Reviewing a nanobody against a MazG catalytic core domain

The surface this nanobody covers is mostly helical. Nonpolar side chains fill its middle, glutamates line one edge, and a short loop and a stretch near the C-terminus flank it. It belongs to the putative catalytic core domain of a MazG NTP pyrophosphohydrolase from Myxococcota. All structures here are models, and computation, not experiment, decides whether a mutation helps binding, hurts it or leaves it alone.

Target sequence: MKASVIRKLAKEHTLEELEAGAESIAENETDTLGVEGDDLGEKLTHVMLAIRIVSRMNAGEDLKDAFRAEMSAVREILENE

Starting nanobody: QVQLQESGGGSVQAGGSLTLSCAASGYTDSLLNIGWFRQAPGKENEGVAAIYPIIGLTTYADSVKGRFTISRDNAKDTVYLRMNSLKPEDTAIYYCASRRLGAPSLSEYDYWGQGTQVTVSS

This is the structural model for those sequences.
């Protein structure tokens, strides 16, 4: 998982585009967005986290704050495992 | 630290219905998907259905489309598999499984339940 990939996705795509891309990976095993990742699971993680970031931005957060919040939450999850 | 507990397995006649439940606890906000797998005697484990909470997407194996429905109740942290029009070939141990955000592949699941037996007789 690479934070730079997630930030780029959140900057370059709308929520609708990201949701369609996630659906294509999950249902059809097809990456329509050209996401960076070693496999479809990593690609799907990148897209799903970008969806969370863009959802925060649509609710009024700027990218920096939304990105920092989501990356901090993921780090806490990984450290508690 | 996510824990998964299946229930609802049993025996039914062909054409019958069962609903399986998977109670999830722990860091459920960290999950990429929650789903059901099954393993019949002498066969490999196969995916049956999954739900992706972030986007609300549901997916199904071709062999169960139109017969099985996966759903989730956020209030109870429970995922359900409603199985209709059951066939003898649906006989298997059914496992609830989940993959966390950041899992390295679509086929690697981090959390597994103990399994519940479903037997469909002719």
């Amino acid at each position: 998982m690479k934070a730079s990939v997630i930030r780029k996705l959140a900057k370059e795509h709308t929520l609708e585009e990201l949701e369609a891309g996630a659906e294509s990976i999950a249902e059809n095993e097809t990456d329509t967005l050209g996401v960076e990742g070693d496999d479809l699971g990593e690609k799907l993680t990148h897209v799903m986290l970008a969806i969370r970031i863009v959802s925060r931005m649509n609710a009024g957060e700027d990218l920096k704050d939304a990105f920092r919040a989501e990356m901090s939450a993921v780090r806490e999850i990984l450290e508690n495992e | 630290q996510v824990q998964l507990q299946e229930s609802g397995g049993g025996s039914v006649q062909a054409g019958g219905s069962l609903t399986l439940s998977c109670a999830a606890s722990g860091y459920t906000d960290s999950l990429l998907n929650i789903g059901w797998f099954r393993q019949a005697p002498g066969k490999e484990n196969e995916g049956v259905a999954a739900i992706y909470p972030i986007i609300g997407l549901t997916t199904y194996a071709d062999s169960v489309k139109g017969r099985f429905t996966i759903s989730r109740d956020n209030a109870k942290d429970t995922v359900y598999l409603r199985m209709n029009s059951l066939k003898p070939e649906d006989t298997a141990i059914y496992y609830c499984a989940s993959r966390r955000l950041g899992a390295p592949s679509l086929s690697e699941y981090d959390y597994w339940g103990q399994g519940t037996q479903v037997t469909v007789s002719s």

Residues are numbered sequentially along each chain, not by an antibody scheme, and every mutation is in the binder. At the start, the binder's CDR1 reaches target L44, M48, I77 and N80. CDR2 spreads from target A22, E23, A26 and E27 across to M48, I51 and R52, while CDR3 meets target I25, L40 and T45. Each step is made on the current lead, the best design up to that point, and compared with it.

Step 1 combines L57→K in CDR2 with R99→I and S107→T in CDR3, and is predicted to strengthen binding. Binder L57 lies against target E23 and E27; lysine keeps that packing and adds a salt bridge to E27. Position 99 has no steady contact before or after, and T107 only grazes target E29. Elsewhere, binder A103 and P104 gain backbone hydrogen bonds to target E42 and G41, P104 meets target D39, and binder T59 leaves target E27. A positive charge suits the acidic edge, but the credit cannot be divided among the mutations. All three enter the current lead.

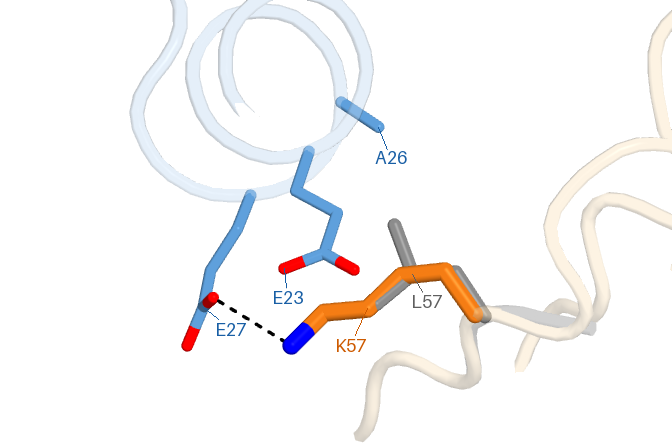
L57→K beside target E23, A26 and E27, with the old side chain gray, the new one orange and the target's residues blue. These views use one predicted model apiece and draw its polar contacts as dashes; some don't hold up in repeat predictions, and the text doesn't count them.

Step 2, D29→T in CDR1, is predicted to weaken binding sharply. The aspartate only brushes target R52 and I77, yet with threonine the model cannot place the nanobody reliably. The aspartate may help shape its loop or offer a favorable charge near R52, though its light contacts establish neither. The lead keeps D29.

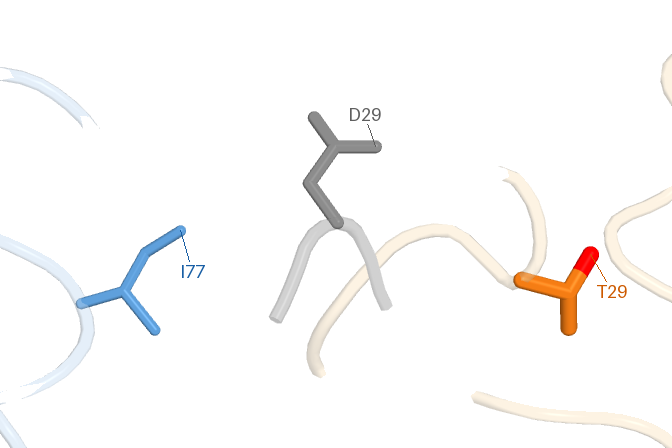
D29→T near target I77, with the variant laid onto the earlier design's pose.

In step 3, L31→I in CDR1 gives a predicted gain in binding. Neither side chain touches the target steadily, and the binder actually loses the A103 hydrogen bond to target E42 and the P104 contact with target D39. The contacts do not explain the gain, which might come from how isoleucine supports the loop. I31 is carried forward.

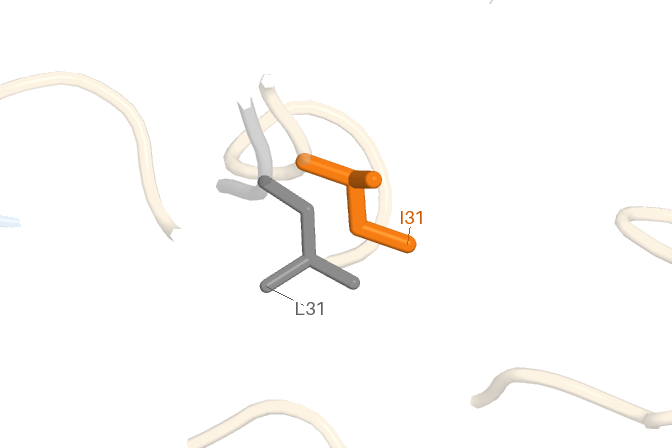
L31→I, with no target residue close enough to be drawn.

Step 4 makes D29→Y, and predicted binding falls steeply. In the current lead, D29 has a backbone hydrogen bond to target R52. Tyrosine also hydrogen-bonds to R52 and lies against target R52, A73 and I77, while binder L32 gains target T45 and the A103 bond to target E42 returns. The added contacts evidently do not make up for whatever aspartate provides, and the mutation is dropped.

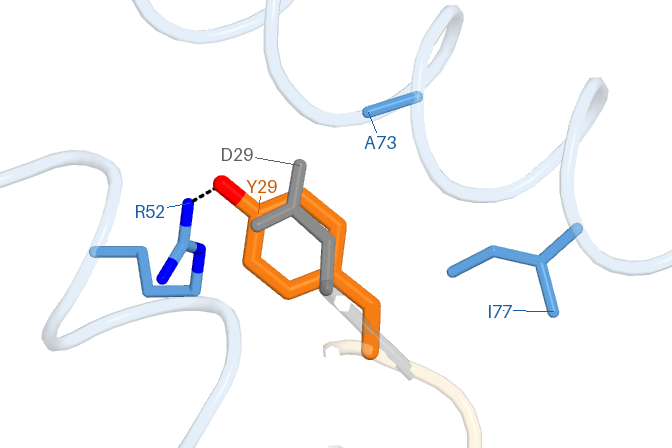
D29→Y with target R52, A73 and I77.

Step 5 brings together Y27→L in CDR1 with L101→F and P104→R in CDR3; the set is predicted to weaken binding. Binder Y27 rests on target E81, whereas leucine only skims I77 and E81. F101 extends the leucine's contact with target T45 to L49. R104 lies against target D39 but lacks the proline's backbone hydrogen bond to G41. Binder K57 also loses a salt bridge it makes to target E23 in the lead, although I55 gains contact there and A103 bonds to target E42. Any of the mutations could be responsible, and none is kept.

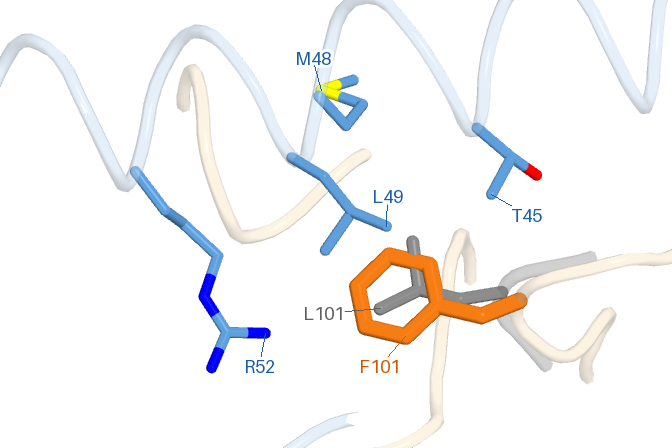
L101→F with target T45, M48, L49 and R52.

Step 6, I34→V in CDR1, is also expected to weaken binding. Neither residue has a steady target contact, so the interface offers no explanation. Valine is one carbon smaller and may leave the packing beneath the loops looser. I34 stays.

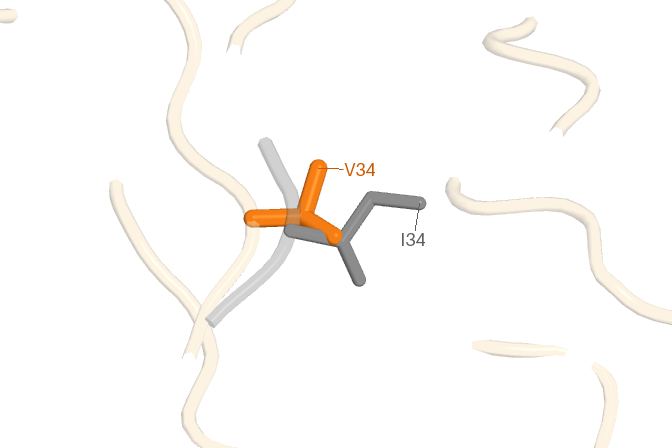
I34→V, with no target residue near enough to show.

Step 7 applies Y27→F, Y52→H and L101→Y, one mutation in each CDR, with a large predicted loss of binding. In the lead, binder Y27 touches target E81, Y52 covers target A26, L44 and M48, and L101 meets target T45. The variant has no dependable bound arrangement to compare. A smaller, more polar histidine could be a poor match for the nonpolar patch under Y52, but this step cannot single it out. The lead is unchanged.

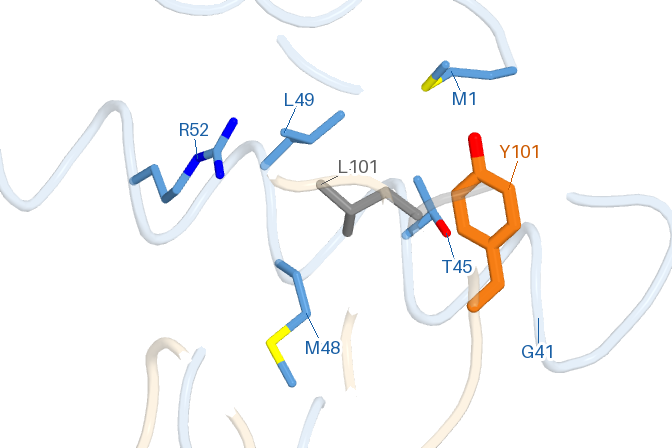
L101→Y with target M1, G41, T45, M48, L49 and R52, the variant laid onto the earlier design's pose.

With K57→R in step 8, the prediction is weaker binding. Lysine and arginine both lie along target E23 and E27 and form salt bridges with them, and binder I55 even gains contact with E23. These contacts do not account for the loss; perhaps the broad guanidinium group fits the edge less well than lysine's compact amine. K57 is retained.

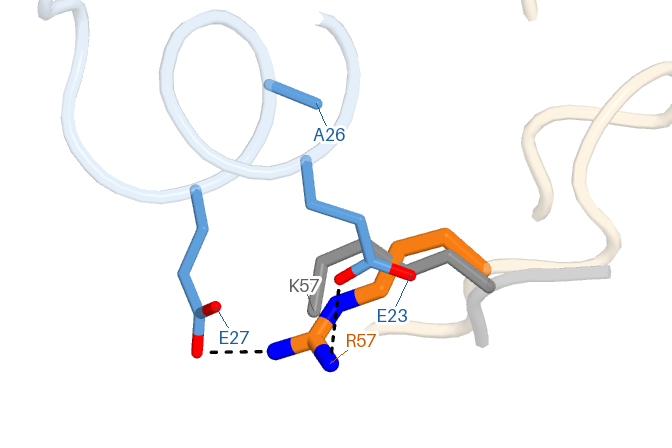
K57→R beside target E23, A26 and E27.

Step 9, L101→M in CDR3, is predicted to strengthen binding. Leucine reaches target T45, and methionine reaches both T45 and L49. Its longer, unbranched side chain plausibly settles along the helix and covers more nonpolar surface. Phenylalanine also reaches L49 in step 5, but its own effect there is hidden by the accompanying mutations. M101 joins the current lead.

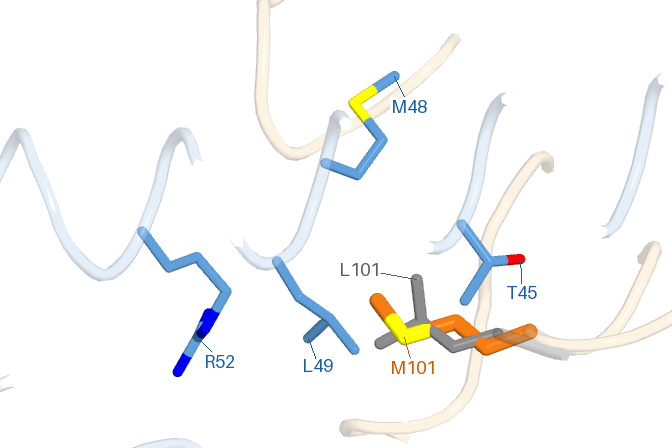
L101→M with target T45, M48, L49 and R52.

Step 10 tries D29→Y on this updated lead, and binding is again predicted to be much weaker. Here aspartate just grazes target I77 and tyrosine just grazes R52. The loss thus appears whether tyrosine makes extensive contacts or hardly any. Together with the threonine result, this suggests that the cause is removing aspartate, so D29 remains.

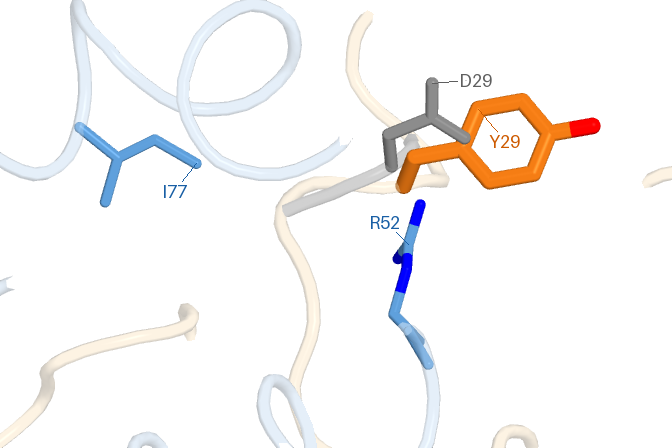
D29→Y near target R52 and I77.

Step 11, S30→E in CDR1, leaves predicted binding about the same. Serine sits against target I77; glutamate gives up that contact and brings its negative charge close to target E76. Neither change seems to cost much, perhaps because solvent screens the charges at this rim. With nothing gained, the lead keeps S30.

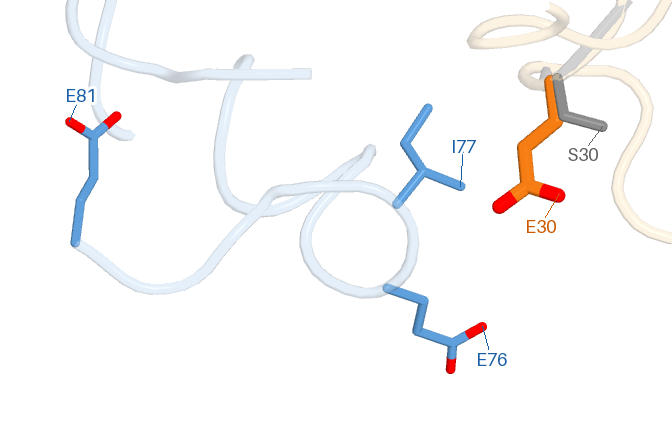
S30→E with target E76, I77 and E81.

Y52→W in CDR2, step 12, is predicted to weaken binding greatly. Tryptophan covers the same target residues as tyrosine: A26, L44 and M48. However, binder L32 loses target L44, and binder P104 loses its backbone hydrogen bond to target G41. The larger ring probably holds its place at the expense of the neighboring loops' fit. It is not adopted.

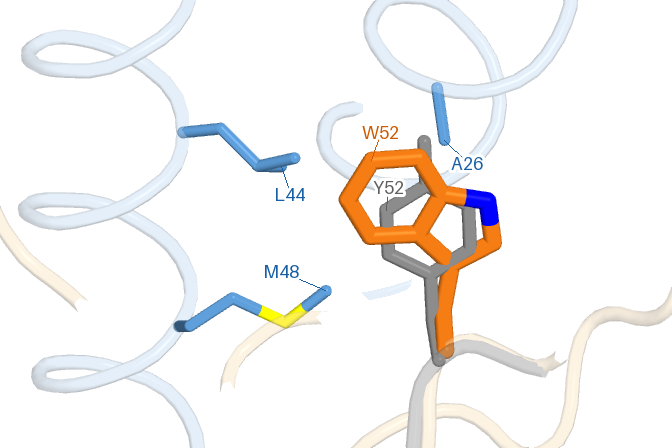
Y52→W against target A26, L44 and M48.

Step 13 introduces L32→Y in CDR1, for a steep drop in predicted binding. Leucine nestles against target L44 and M48, the same residues that binder Y52 uses. With tyrosine, no convincing complex emerges. A longer ring with a polar tip may not fit this shared nonpolar space, and L32 stays.

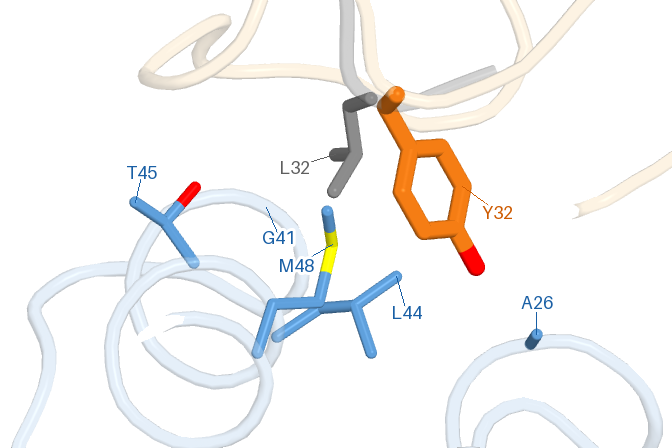
L32→Y with target A26, G41, L44, T45 and M48.

In step 14, P53→L in CDR2 lowers predicted binding. Neither residue contacts the target steadily, but binder M101 loses its contact with target L49. Proline restricts the backbone between binder Y52 and I54, so replacing it may loosen the loop and shift how the nanobody sits. The lead keeps the proline.

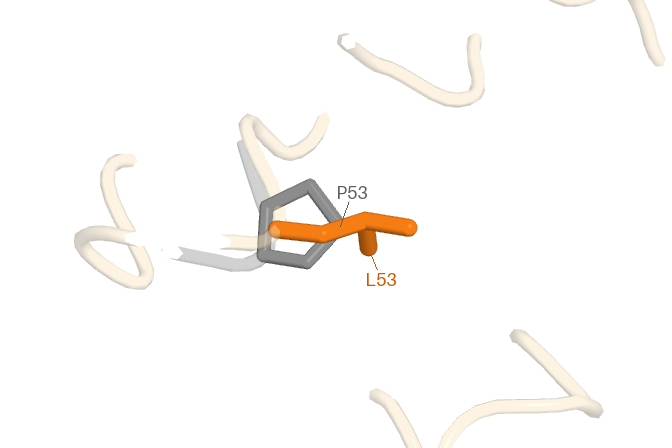
P53→L, with no target residue within drawing range.

Step 15, L106→F in CDR3, is predicted to weaken binding severely. Leucine fits against target L40, G41 and L44, whereas the phenylalanine variant cannot be positioned with confidence. Both side chains are nonpolar, so the likelier difficulty is the size and rigidity of the ring. The mutation is set aside.

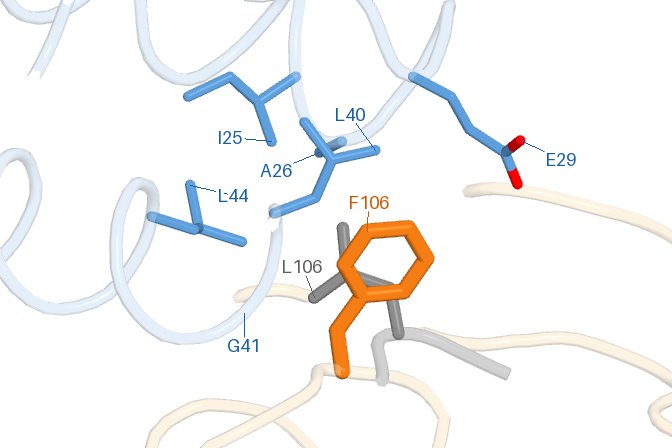
L106→F with target I25, A26, E29, L40, G41 and L44, the variant laid onto the earlier design's pose.

Much weaker binding is predicted for step 16, Y52→K. Tyrosine's cover of target A26, L44 and M48 gives way to a model with no reliable placement. Although target E27 is nearby, the patch itself is nonpolar, and a flexible, charged chain is probably a poor substitute for a flat ring. Y52 is retained.

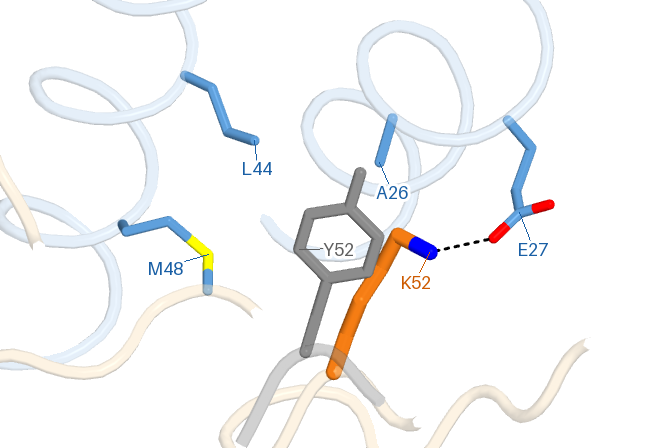
Y52→K with target A26, E27, L44 and M48, the variant laid onto the earlier design's pose.

Step 17 makes L106→V, which is predicted to weaken binding. Valine still touches target L40 and L44 but no longer reaches G41, and binder Y52 loses target L44. Read alongside phenylalanine, this suggests a site fitted to leucine, which valine underfills and a ring overfills. L106 stays.

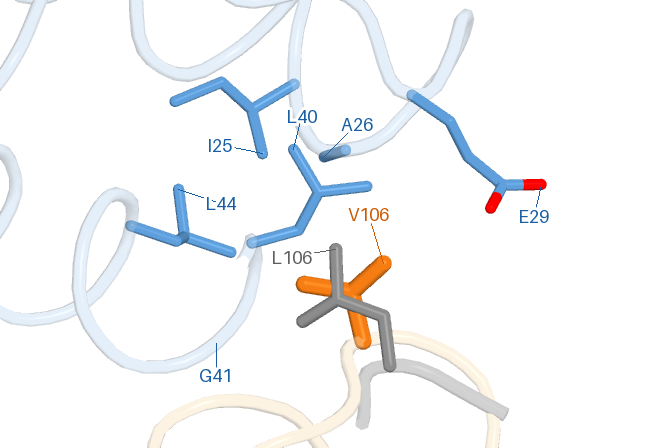
L106→V with target I25, A26, E29, L40, G41 and L44.

Step 18, Y52→L, brings a large predicted loss of binding. Of the target residues under the tyrosine, leucine keeps M48 and loses A26 and L44, and binder I55 comes away from target A22. Nonpolar character alone appears insufficient: with the tryptophan and lysine results, the inference is that this site needs tyrosine's particular size and shape. The lead is unchanged.

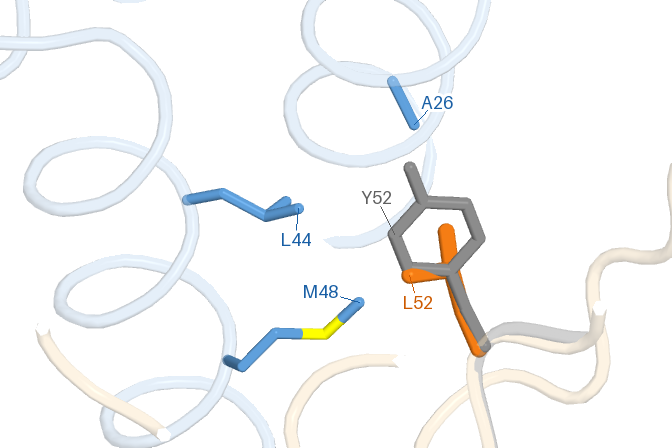
Y52→L with target A26, L44 and M48.

The best design overall is the lead from step 9, carrying L31→I, L57→K, R99→I, L101→M and S107→T. It is predicted to bind far more strongly than the starting nanobody, and its interface is modelled with confidence.

Final nanobody: QVQLQESGGGSVQAGGSLTLSCAASGYTDSILNIGWFRQAPGKENEGVAAIYPIIGKTTYADSVKGRFTISRDNAKDTVYLRMNSLKPEDTAIYYCASIRMGAPSLTEYDYWGQGTQVTVSS

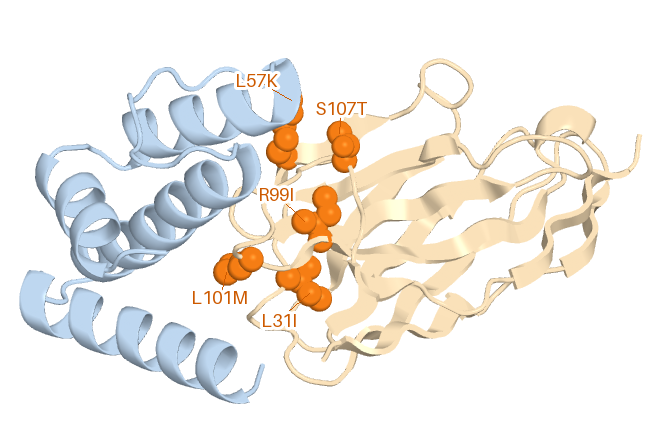
The whole final complex, with the target pale blue, the binder pale orange and the side chains that differ from the start as orange spheres.

Against this target, the predictions favor closely fitted side chains over the nonpolar center around target L44 and M48. The binder supplies leucine at 32, tyrosine at 52 and leucine at 106, which also reaches target L40 and G41. Binder I54 and I55, never varied here, extend the cover to target I51, R52 and A22. Methionine is favored at binder position 101, along target T45 and L49. At the acidic edge of target E23 and E27, lysine at 57 does better than arginine, though its advantage over leucine is seen only alongside other mutations. The final model also has backbone hydrogen bonds from binder G102 and P104 to target T45 and G41, with binder Y27 and S30 resting on target N80 and I77 at the rim.

The predictions also favor binder D29, I31, I34 and P53, despite their making little or no direct contact. They count against larger rings at 32, 52 and 106, smaller side chains at 52 and 106, and a positive charge at 52. Extra contacts alone are no reason to keep a mutation here, since tyrosine at 29 can add them and still weaken predicted binding.